# Mutations of a helical minibinder against a DUF982 protein

A proline in the first turn of a helix marks one edge of the site on this target, a DUF982 domain-containing protein from Phyllobacteriaceae. The site extends along that helix and across a neighbouring loop to a second helix bearing two arginines. The binder is a 76-residue minibinder. All structures and changes in binding described here come from computation, and none has been measured.

Target sequence (possibly one domain of the protein): MDTTAFRISVRLSLGGDVVEVDTLNEAAEFLRHWPAARRGPVYTCALKGCEAALGGTMKVEDARRAFESFARITGILVNSRRIAVGPGATGLSFPGTAVRH

Starting binder sequence: NKNKSMSKIYEKIEEIMNELFEAAKKVKDMDKEERKKELEKVMKKLLEKLKKISPELYEDIKELIKVLYKLLKLEI

Structure prediction before any mutation:
């Protein structure tokens, strides 16, 4: 139970690159590098969901859907063509450089 | 921030979620039945606001709210 694989990868568009997130651990690691200035409640729900699933108190699929929803809300999900024009895709090159100030 | 084009919908979602977090803090010490009643009222209001603000993201925000609700029951 060290890393739990997603049934379907969550694909992210980050600065023109596609990153595939295949496991809870990868999702949590991605979230830990999310810009600190953008760590609001949407981020918190996604992170806490992934952590709960890693601890066995939440289903992996529930955490995957939460992470996918986080990605869609922030505009970085590669699941439809229009998501690439969302705030995440146009405002993010890397998680560490995407902060607008 | 209110003028950021990328974040207009995102900011509204953040406000909705913040209201839920604040409600969760206020009910933490209440009886289980009263806590459920208050959270259900807040959730209903927030989902109605969300449906008007962003019908396309409504299901995604519901997914996050479901996770938060489960976490609050586990932490409470």
């Amino acid at each position: 139970m060290d890393t739990t694989a997603f049934r379907i990868s969550v694909r992210l568009s980050l600065g023109g690159d596609v990153v595939e997130v295949d496991t809870l651990n990868e999702a949590a690691e991605f979230l830990r590098h999310w810009p600190a200035a953008r760590r609001g409640p949407v981020y918190t729900c996604a992170l806490k969901g992934c952590e709960a699933a890693l601890g066995g108190t939440m289903k992996v699929e529930d955490a995957r859907r939460a992470f996918e929803s986080f990605a869609r809300i922030t505009g970085i999900l590669v699941n439809s063509r229009r998501i690439a024009v969302g705030p995440g895709a146009t405002g993010l090159s890397f998680p560490g450089t995407a902060v607008r100030h | 921030n209110k003028n950021k084009s990328m974040s207009k919908i995102y900011e509204k979602i953040e406000e909705i979620m913040n209201e839920l977090f604040e409600a969760a803090k206020k009910v933490k010490d209440m009886d289980k039945e009263e806590r459920k009643k208050e959270l259900e009222k807040v959730m209903k209001k927030l989902l109605e606001k969300l449906k008007k603000i962003s019908p396309e993201l409504y299901e995604d925000i519901k997914e996050l709210i479901k996770v938060l609700y489960k976490l609050l029951k586990l932490e409470i």

In the starting model, binder helix 1 lies over target P41, while binder helix 3 runs from target I73 and R72 towards target M58. Each design adds mutations to the current lead, initially the starting binder, and is compared with it. Mutations are always in the binder, and target residues are identified as such.

## Design 1

In the E14N/L57R/L68T variant, the binder's predicted hold on the target is weaker. N14 keeps the hydrogen bond that E14 makes to the target V42 backbone, and position 68 only grazes target C45 with either side chain. L57 rests on target R72 and I73, whereas R57 hardly reaches R72. Exchanging a hydrophobic contact for a positive charge near an arginine is a plausible cost. The starting binder remains the lead.

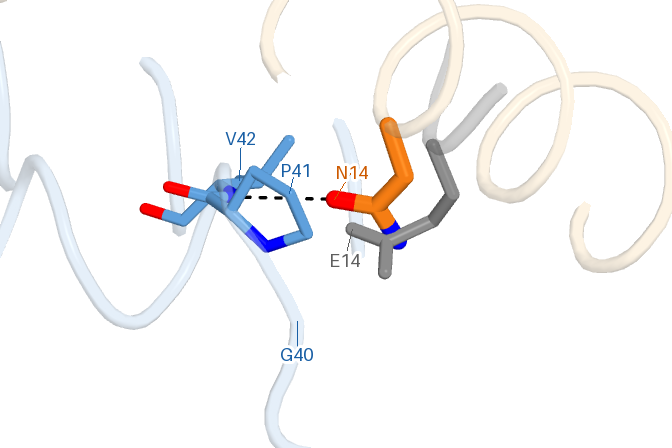
E14N beside target G40, P41 and V42, with the old side chain gray, the new one orange and target residues blue. Each close-up shows one of several predicted models, with close polar atoms joined by dashes; the text follows the consensus of the predictions, so the two can differ.

## Design 2

The M17I/L57G/D60I variant is predicted to be far less able to bind the target. I17 still meets target P41, but G57 has no side chain to cover target R72 and I73. I60 lies against both, yet cannot form the salt bridge that D60 makes with R72. These adjacent losses may compound one another.

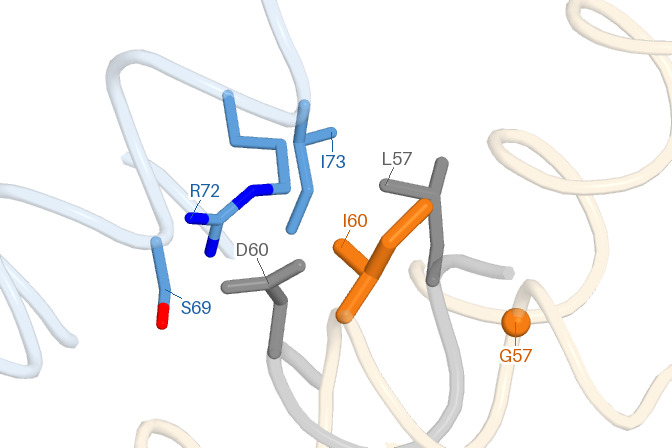
D60I and L57G near target S69, R72 and I73.

## Design 3

The N18M/K70W change seems to help predicted binding. M18 offers target P41 a more hydrophobic partner than asparagine. K70 touches target M58 and pairs with target D62; W70 gives up that salt bridge, but rests on T57 and M58 of the target loop and hydrogen-bonds to the T57 backbone. Added nonpolar contact may explain the gain, though neither mutation is tested alone. Both are carried into the new lead.

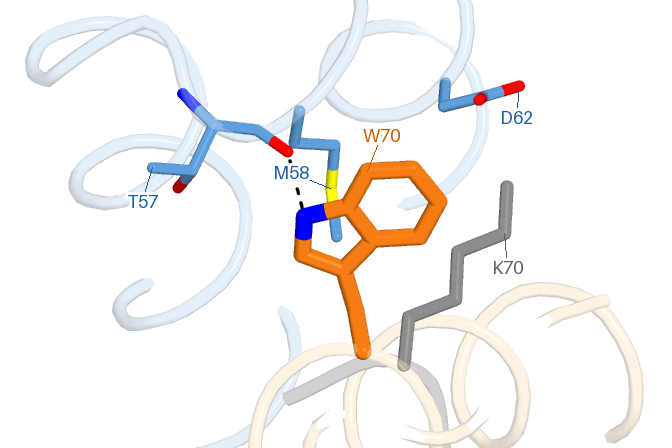
K70W beside target T57, M58 and D62.

## Design 4

In the Y10F/M18Q variant, the computed hold on the target is essentially unchanged. In the lead's model, Y10 touches target I73 and also V85, G86 and P87 in the target's C-terminal stretch. F10 keeps only I73, and Q18 largely withdraws from target P41. The lost contacts therefore appear to matter little, and the lead is retained.

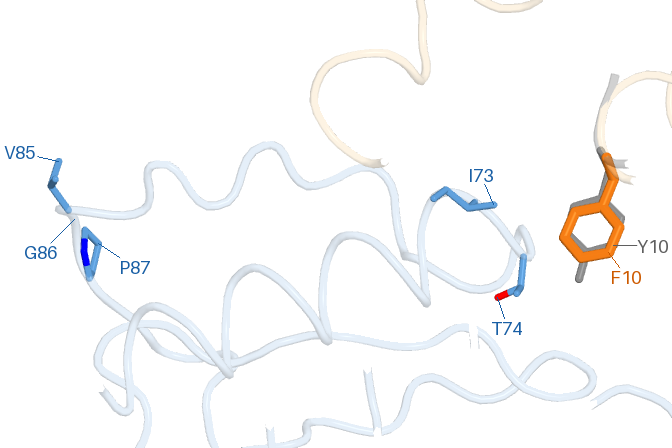
Y10F near target I73, T74, V85, G86 and P87.

## Design 5

The Y10I/D60H variant is expected to leave the binder much less able to bind. I10 retains only target I73, as F10 does in design 4. H60 still hydrogen-bonds to target S69, but the salt bridges from D60 to target R72 and R82 disappear. The missing charge is a likely cause, which a new pairing of binder E56 with target R72 apparently cannot offset.

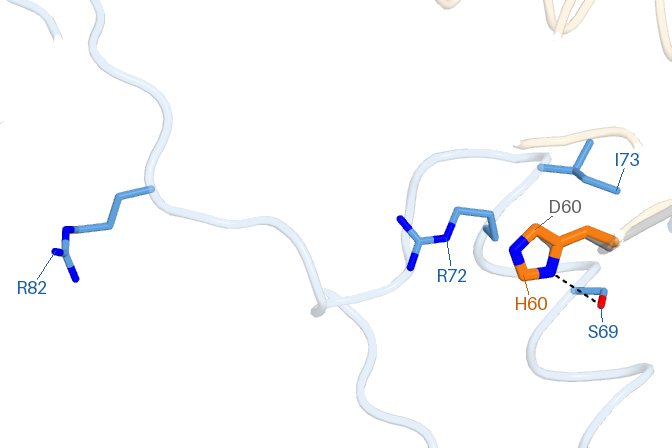
D60H among target S69, R72, I73 and R82.

## Design 6

The E48A/L57Y/W70F change appears to improve modelled binding. Position 48, on binder helix 2, has no stable target contact before or after. Y57 lies on target R72 and I73 as leucine does, although contact with target V85 is lost. F70 stays on target T57 and M58 without tryptophan's hydrogen bond. An aromatic ring may suit the flat guanidinium of R72, but the contacts do not clearly explain the gain. This design becomes the lead, with all three mutations.

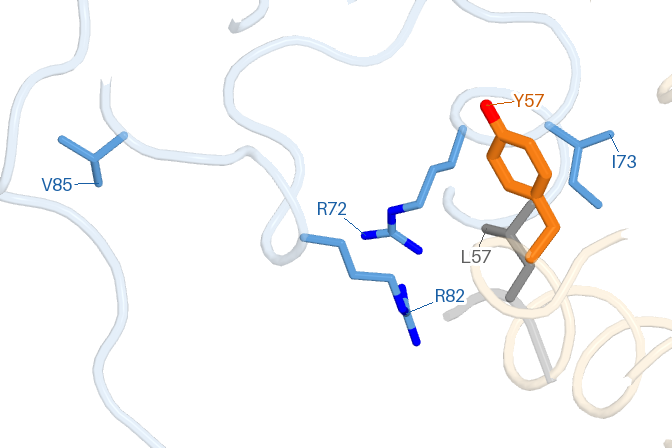
L57Y near target R72, I73, R82 and V85.

## Design 7

With Y10F/F21N, the binder's predicted grip is far weaker. F10 meets target I73 just as Y10 does. F21 spans target P41, T44 and C45, whereas the small, polar N21 scarcely reaches P41. Because Y10F is tolerated in design 4, loss of the ring at 21 is the likelier cause.

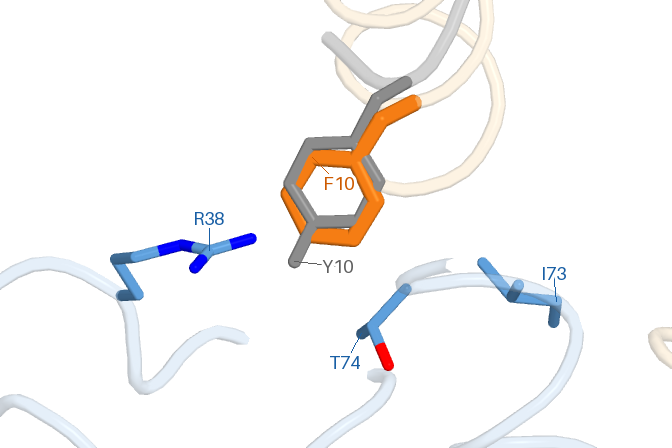
Y10F near target R38, I73 and T74.

## Design 8

The E63I/K66S variant is predicted to be less able to bind. I63 touches target A66 as well as R65, but removes a negative charge beside that arginine. S66 ends the potentially repulsive approach of binder K66 to target R65 and makes no lasting contact. Binder V67 also leaves target C45, K48 and G49, suggesting that helix 3 sits less snugly.

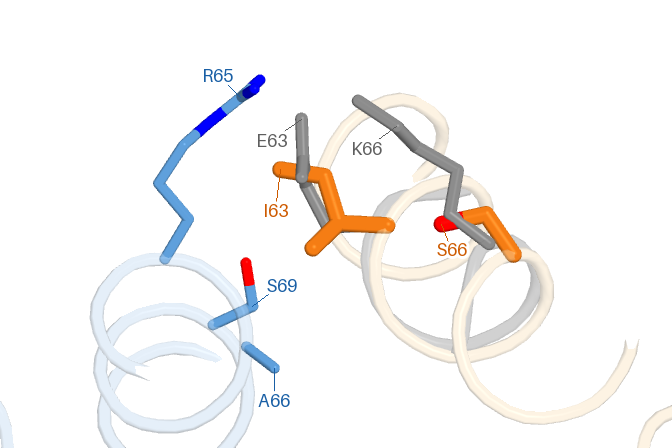
E63I and K66S near target R65, A66 and S69.

## Design 9

The Y57V/L64E/F70A change seems to hurt predicted binding severely. The variant cannot be placed reliably on the target, so only the lead's contacts offer guidance. There, L64 nestles among target V42, C45, A66 and S69, a largely nonpolar setting where a carboxylate would probably be costly. The rings at both ends of the helix 3 contact strip are removed too.

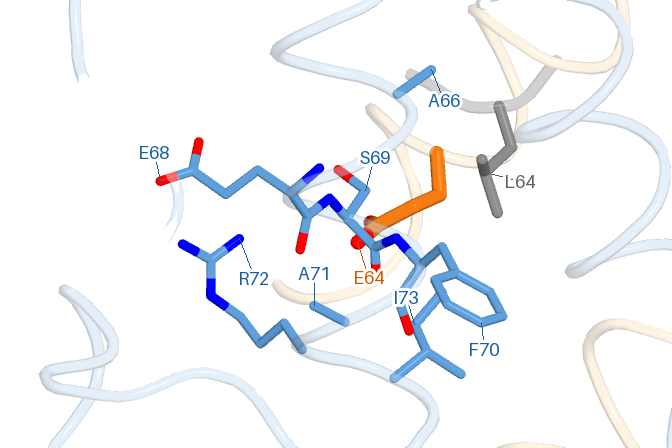
L64E near target A66, S69, R72 and I73, with the variant overlaid on the earlier design's pose.

## Design 10

In the E14L/E56W/K66A variant, the modelled hold is much weaker. E14 lies along target G40, P41 and V42 and hydrogen-bonds to the V42 backbone, where a helix start typically exposes unpaired amides. L14 cannot accept that bond and touches only P41, which may account for part of the loss. Neither W56 nor A66 engages the target, and binder V67 again loses contacts.

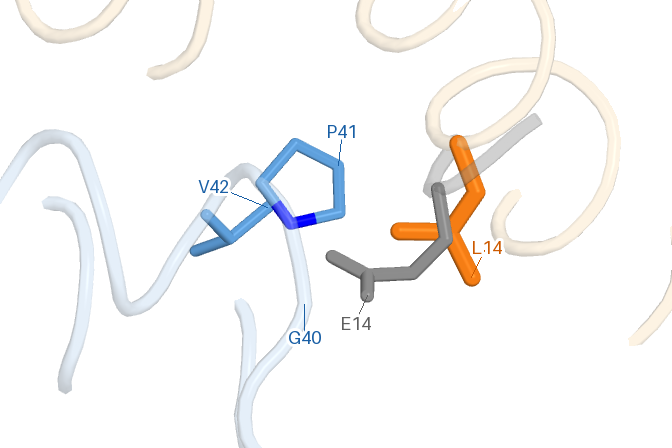
E14L beside target G40, P41 and V42.

## Design 11

The M6R/L68T variant is expected to bind less well. Neither original residue touches the target consistently. R6 gains a hydrogen bond to the target R72 backbone and T68 brushes target C45, while binder V67 loses target K48 and G49. L68T also occurs in design 1, so threonine, a poorer helix former, may unsettle helix 3.

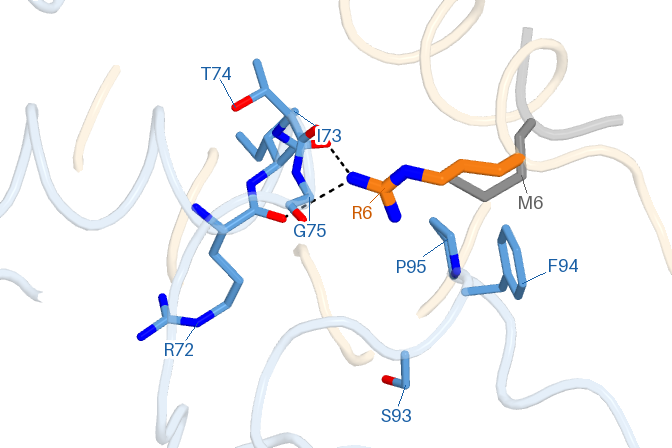
M6R near target R72, I73, T74 and G75.

## Design 12

The K12L/M17L/F70E change appears to damage computed binding badly. Position 12 stays clear of the target, and L17 adds target V42 to methionine's contact with P41. E70 keeps target M58 but loses T57. Replacing a ring with a carboxylate on this loop, near the acidic target D62, is a plausible source of the loss.

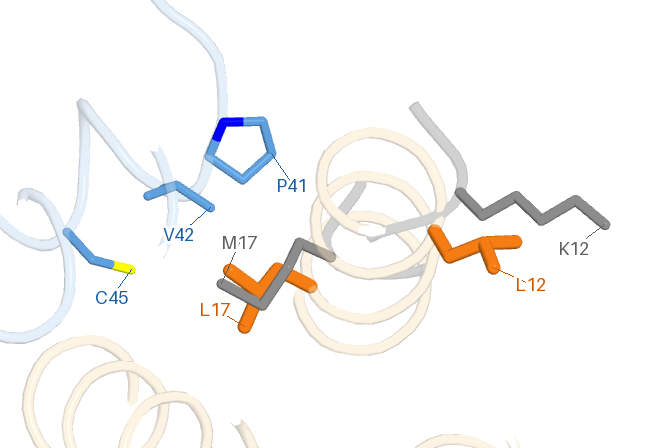
M17L and K12L, with target P41, V42 and C45.

## Design 13

In the M17L/E63I variant, the predicted hold is weaker. L17 gains target V42 and I63 gains target A66, yet binder V67 loses target K48 and G49. Together with design 8, this suggests that glutamate suits target R65 better than isoleucine does. The milder loss than in design 12, which shares M17L, is consistent with F70E being costly there.

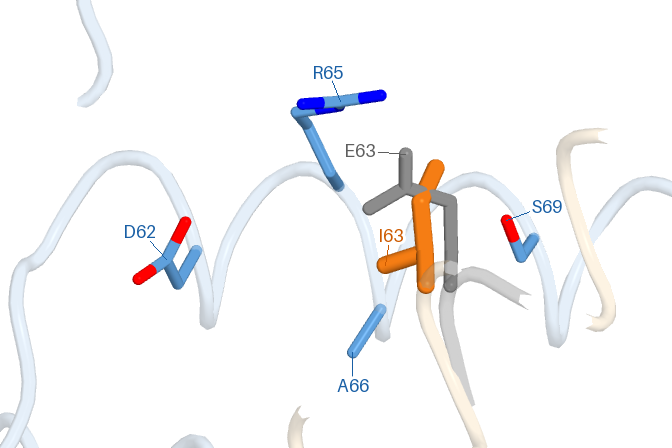
E63I near target D62, R65, A66 and S69.

## Design 14

The M17Y/E56D/F70S variant is predicted to be far less able to bind. No dependable pose emerges, so the new contacts are unknown. Tyrosine may be too bulky where M17 meets target P41, and serine is probably too small to cover target T57 and M58. E56 has no steady partner to lose.

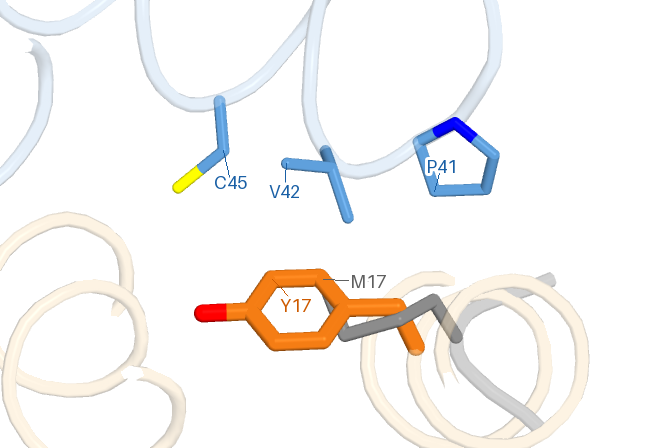
M17Y near target P41, V42 and C45.

## Design 15

The E14Q/D60K change seems to hurt greatly in the prediction, and the binder's placement is again uncertain. Glutamine removes the charge that E14 presents to the backbone at target V42. Lysine puts a positive charge where D60 pairs with target R72, making repulsion a reasonable explanation.

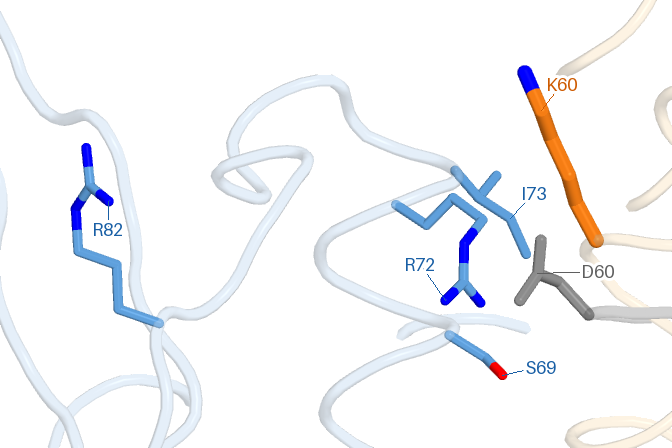
D60K near target S69, R72, I73 and R82.

## Design 16

With F21S/Y57H/D60L, the computed hold is far weaker. S21 loses the ring's contacts with target P41, T44 and C45, and H57 those with target R72 and I73. L60 still touches the latter pair but forms no salt bridge. Binder E14 also loses its hydrogen bond, so both contacting helices appear compromised.

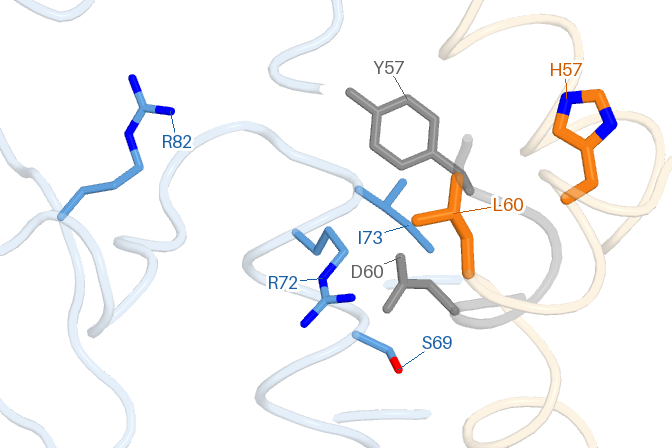
D60L and Y57H near target S69, R72, I73 and R82.

## Design 17

The F21N/E56D variant is expected to be much less able to bind. Position 56 makes no stable target contact with either acid. As in design 7, N21 gives up target T44 and C45 and only skims P41. The same outcome with a different accompanying mutation strengthens the case for phenylalanine here.

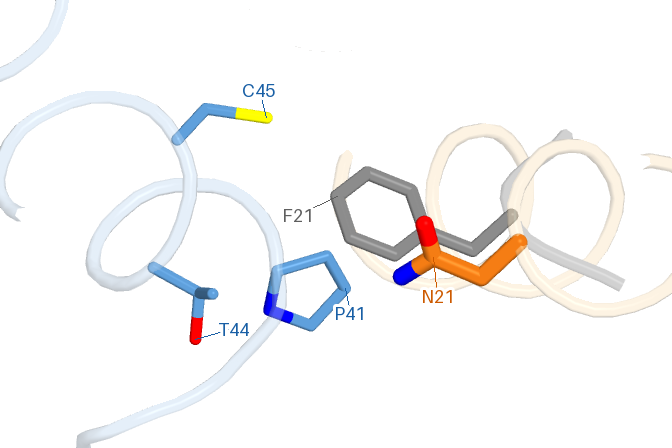
F21N beside target P41, T44 and C45.

## Design 18

The E56K/K66R change seems to reduce predicted binding. K56, like E56, has no steady target contact, and R66 keeps a positive charge near target R65. Binder V67 loses target C45, K48 and G49, although binder L71 gains target M58. A more positive binder may be less suited to this arginine-bearing surface.

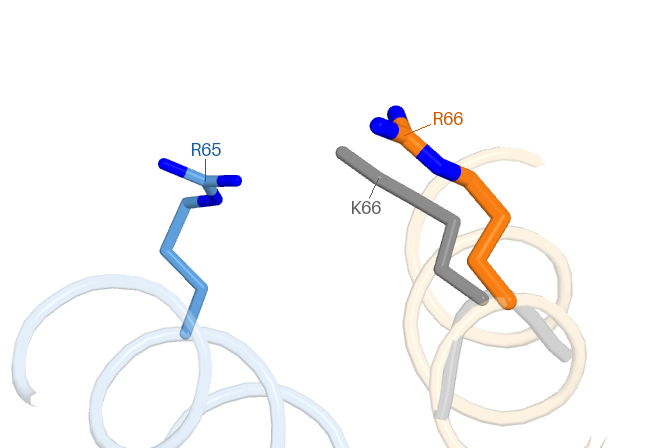
K66R beside target R65.

## Final design

Design 6 is the best overall, with a confidently modelled interface and stronger predicted binding than the starting binder. Its net mutations are N18M, E48A, L57Y and K70F.

Final binder sequence: NKNKSMSKIYEKIEEIMMELFEAAKKVKDMDKEERKKELEKVMKKLLAKLKKISPEYYEDIKELIKVLYFLLKLEI

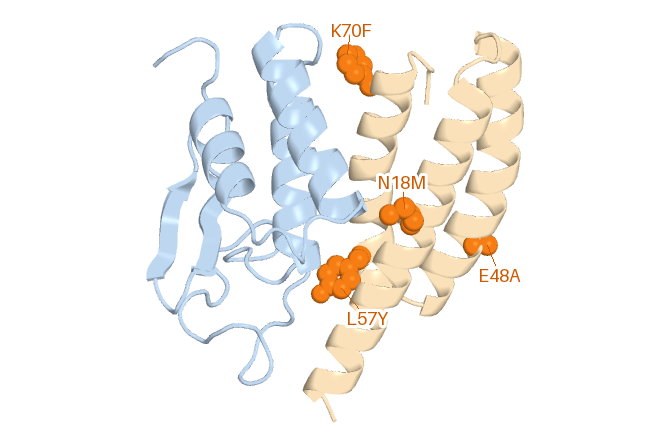
The final complex, with the target pale blue, the binder pale orange and side chains that differ from the start as orange spheres.

## What the target favors

Every design combines mutations, so preferences at single positions are inferred. On binder helix 1, the predictions favor a large hydrophobic ring at 21 over target P41, T44 and C45, and glutamate at 14 to accept a hydrogen bond from the target V42 backbone. No design replacing M17 improves on the lead, while positions 10 and 18 tolerate at least phenylalanine and glutamine, respectively.

On binder helix 3, they favor aspartate at 60 against target S69 and R72; every design replacing it is predicted to bind far worse. They also favor tyrosine or leucine at 57 over target R72 and I73, glutamate at 63 beside target R65, leucine in the nonpolar centre at 64, and an aromatic ring at 70 on target T57 and M58. V67, never mutated, loses contacts in many of the poorer designs, suggesting that its fit is worth preserving.

The predictions argue against small or polar replacements at 21 and 70, a charge at 64, threonine at 68, and added positive charge facing the target's arginines. Extra hydrophobic contact is not expected to help when it costs a well-placed acidic side chain.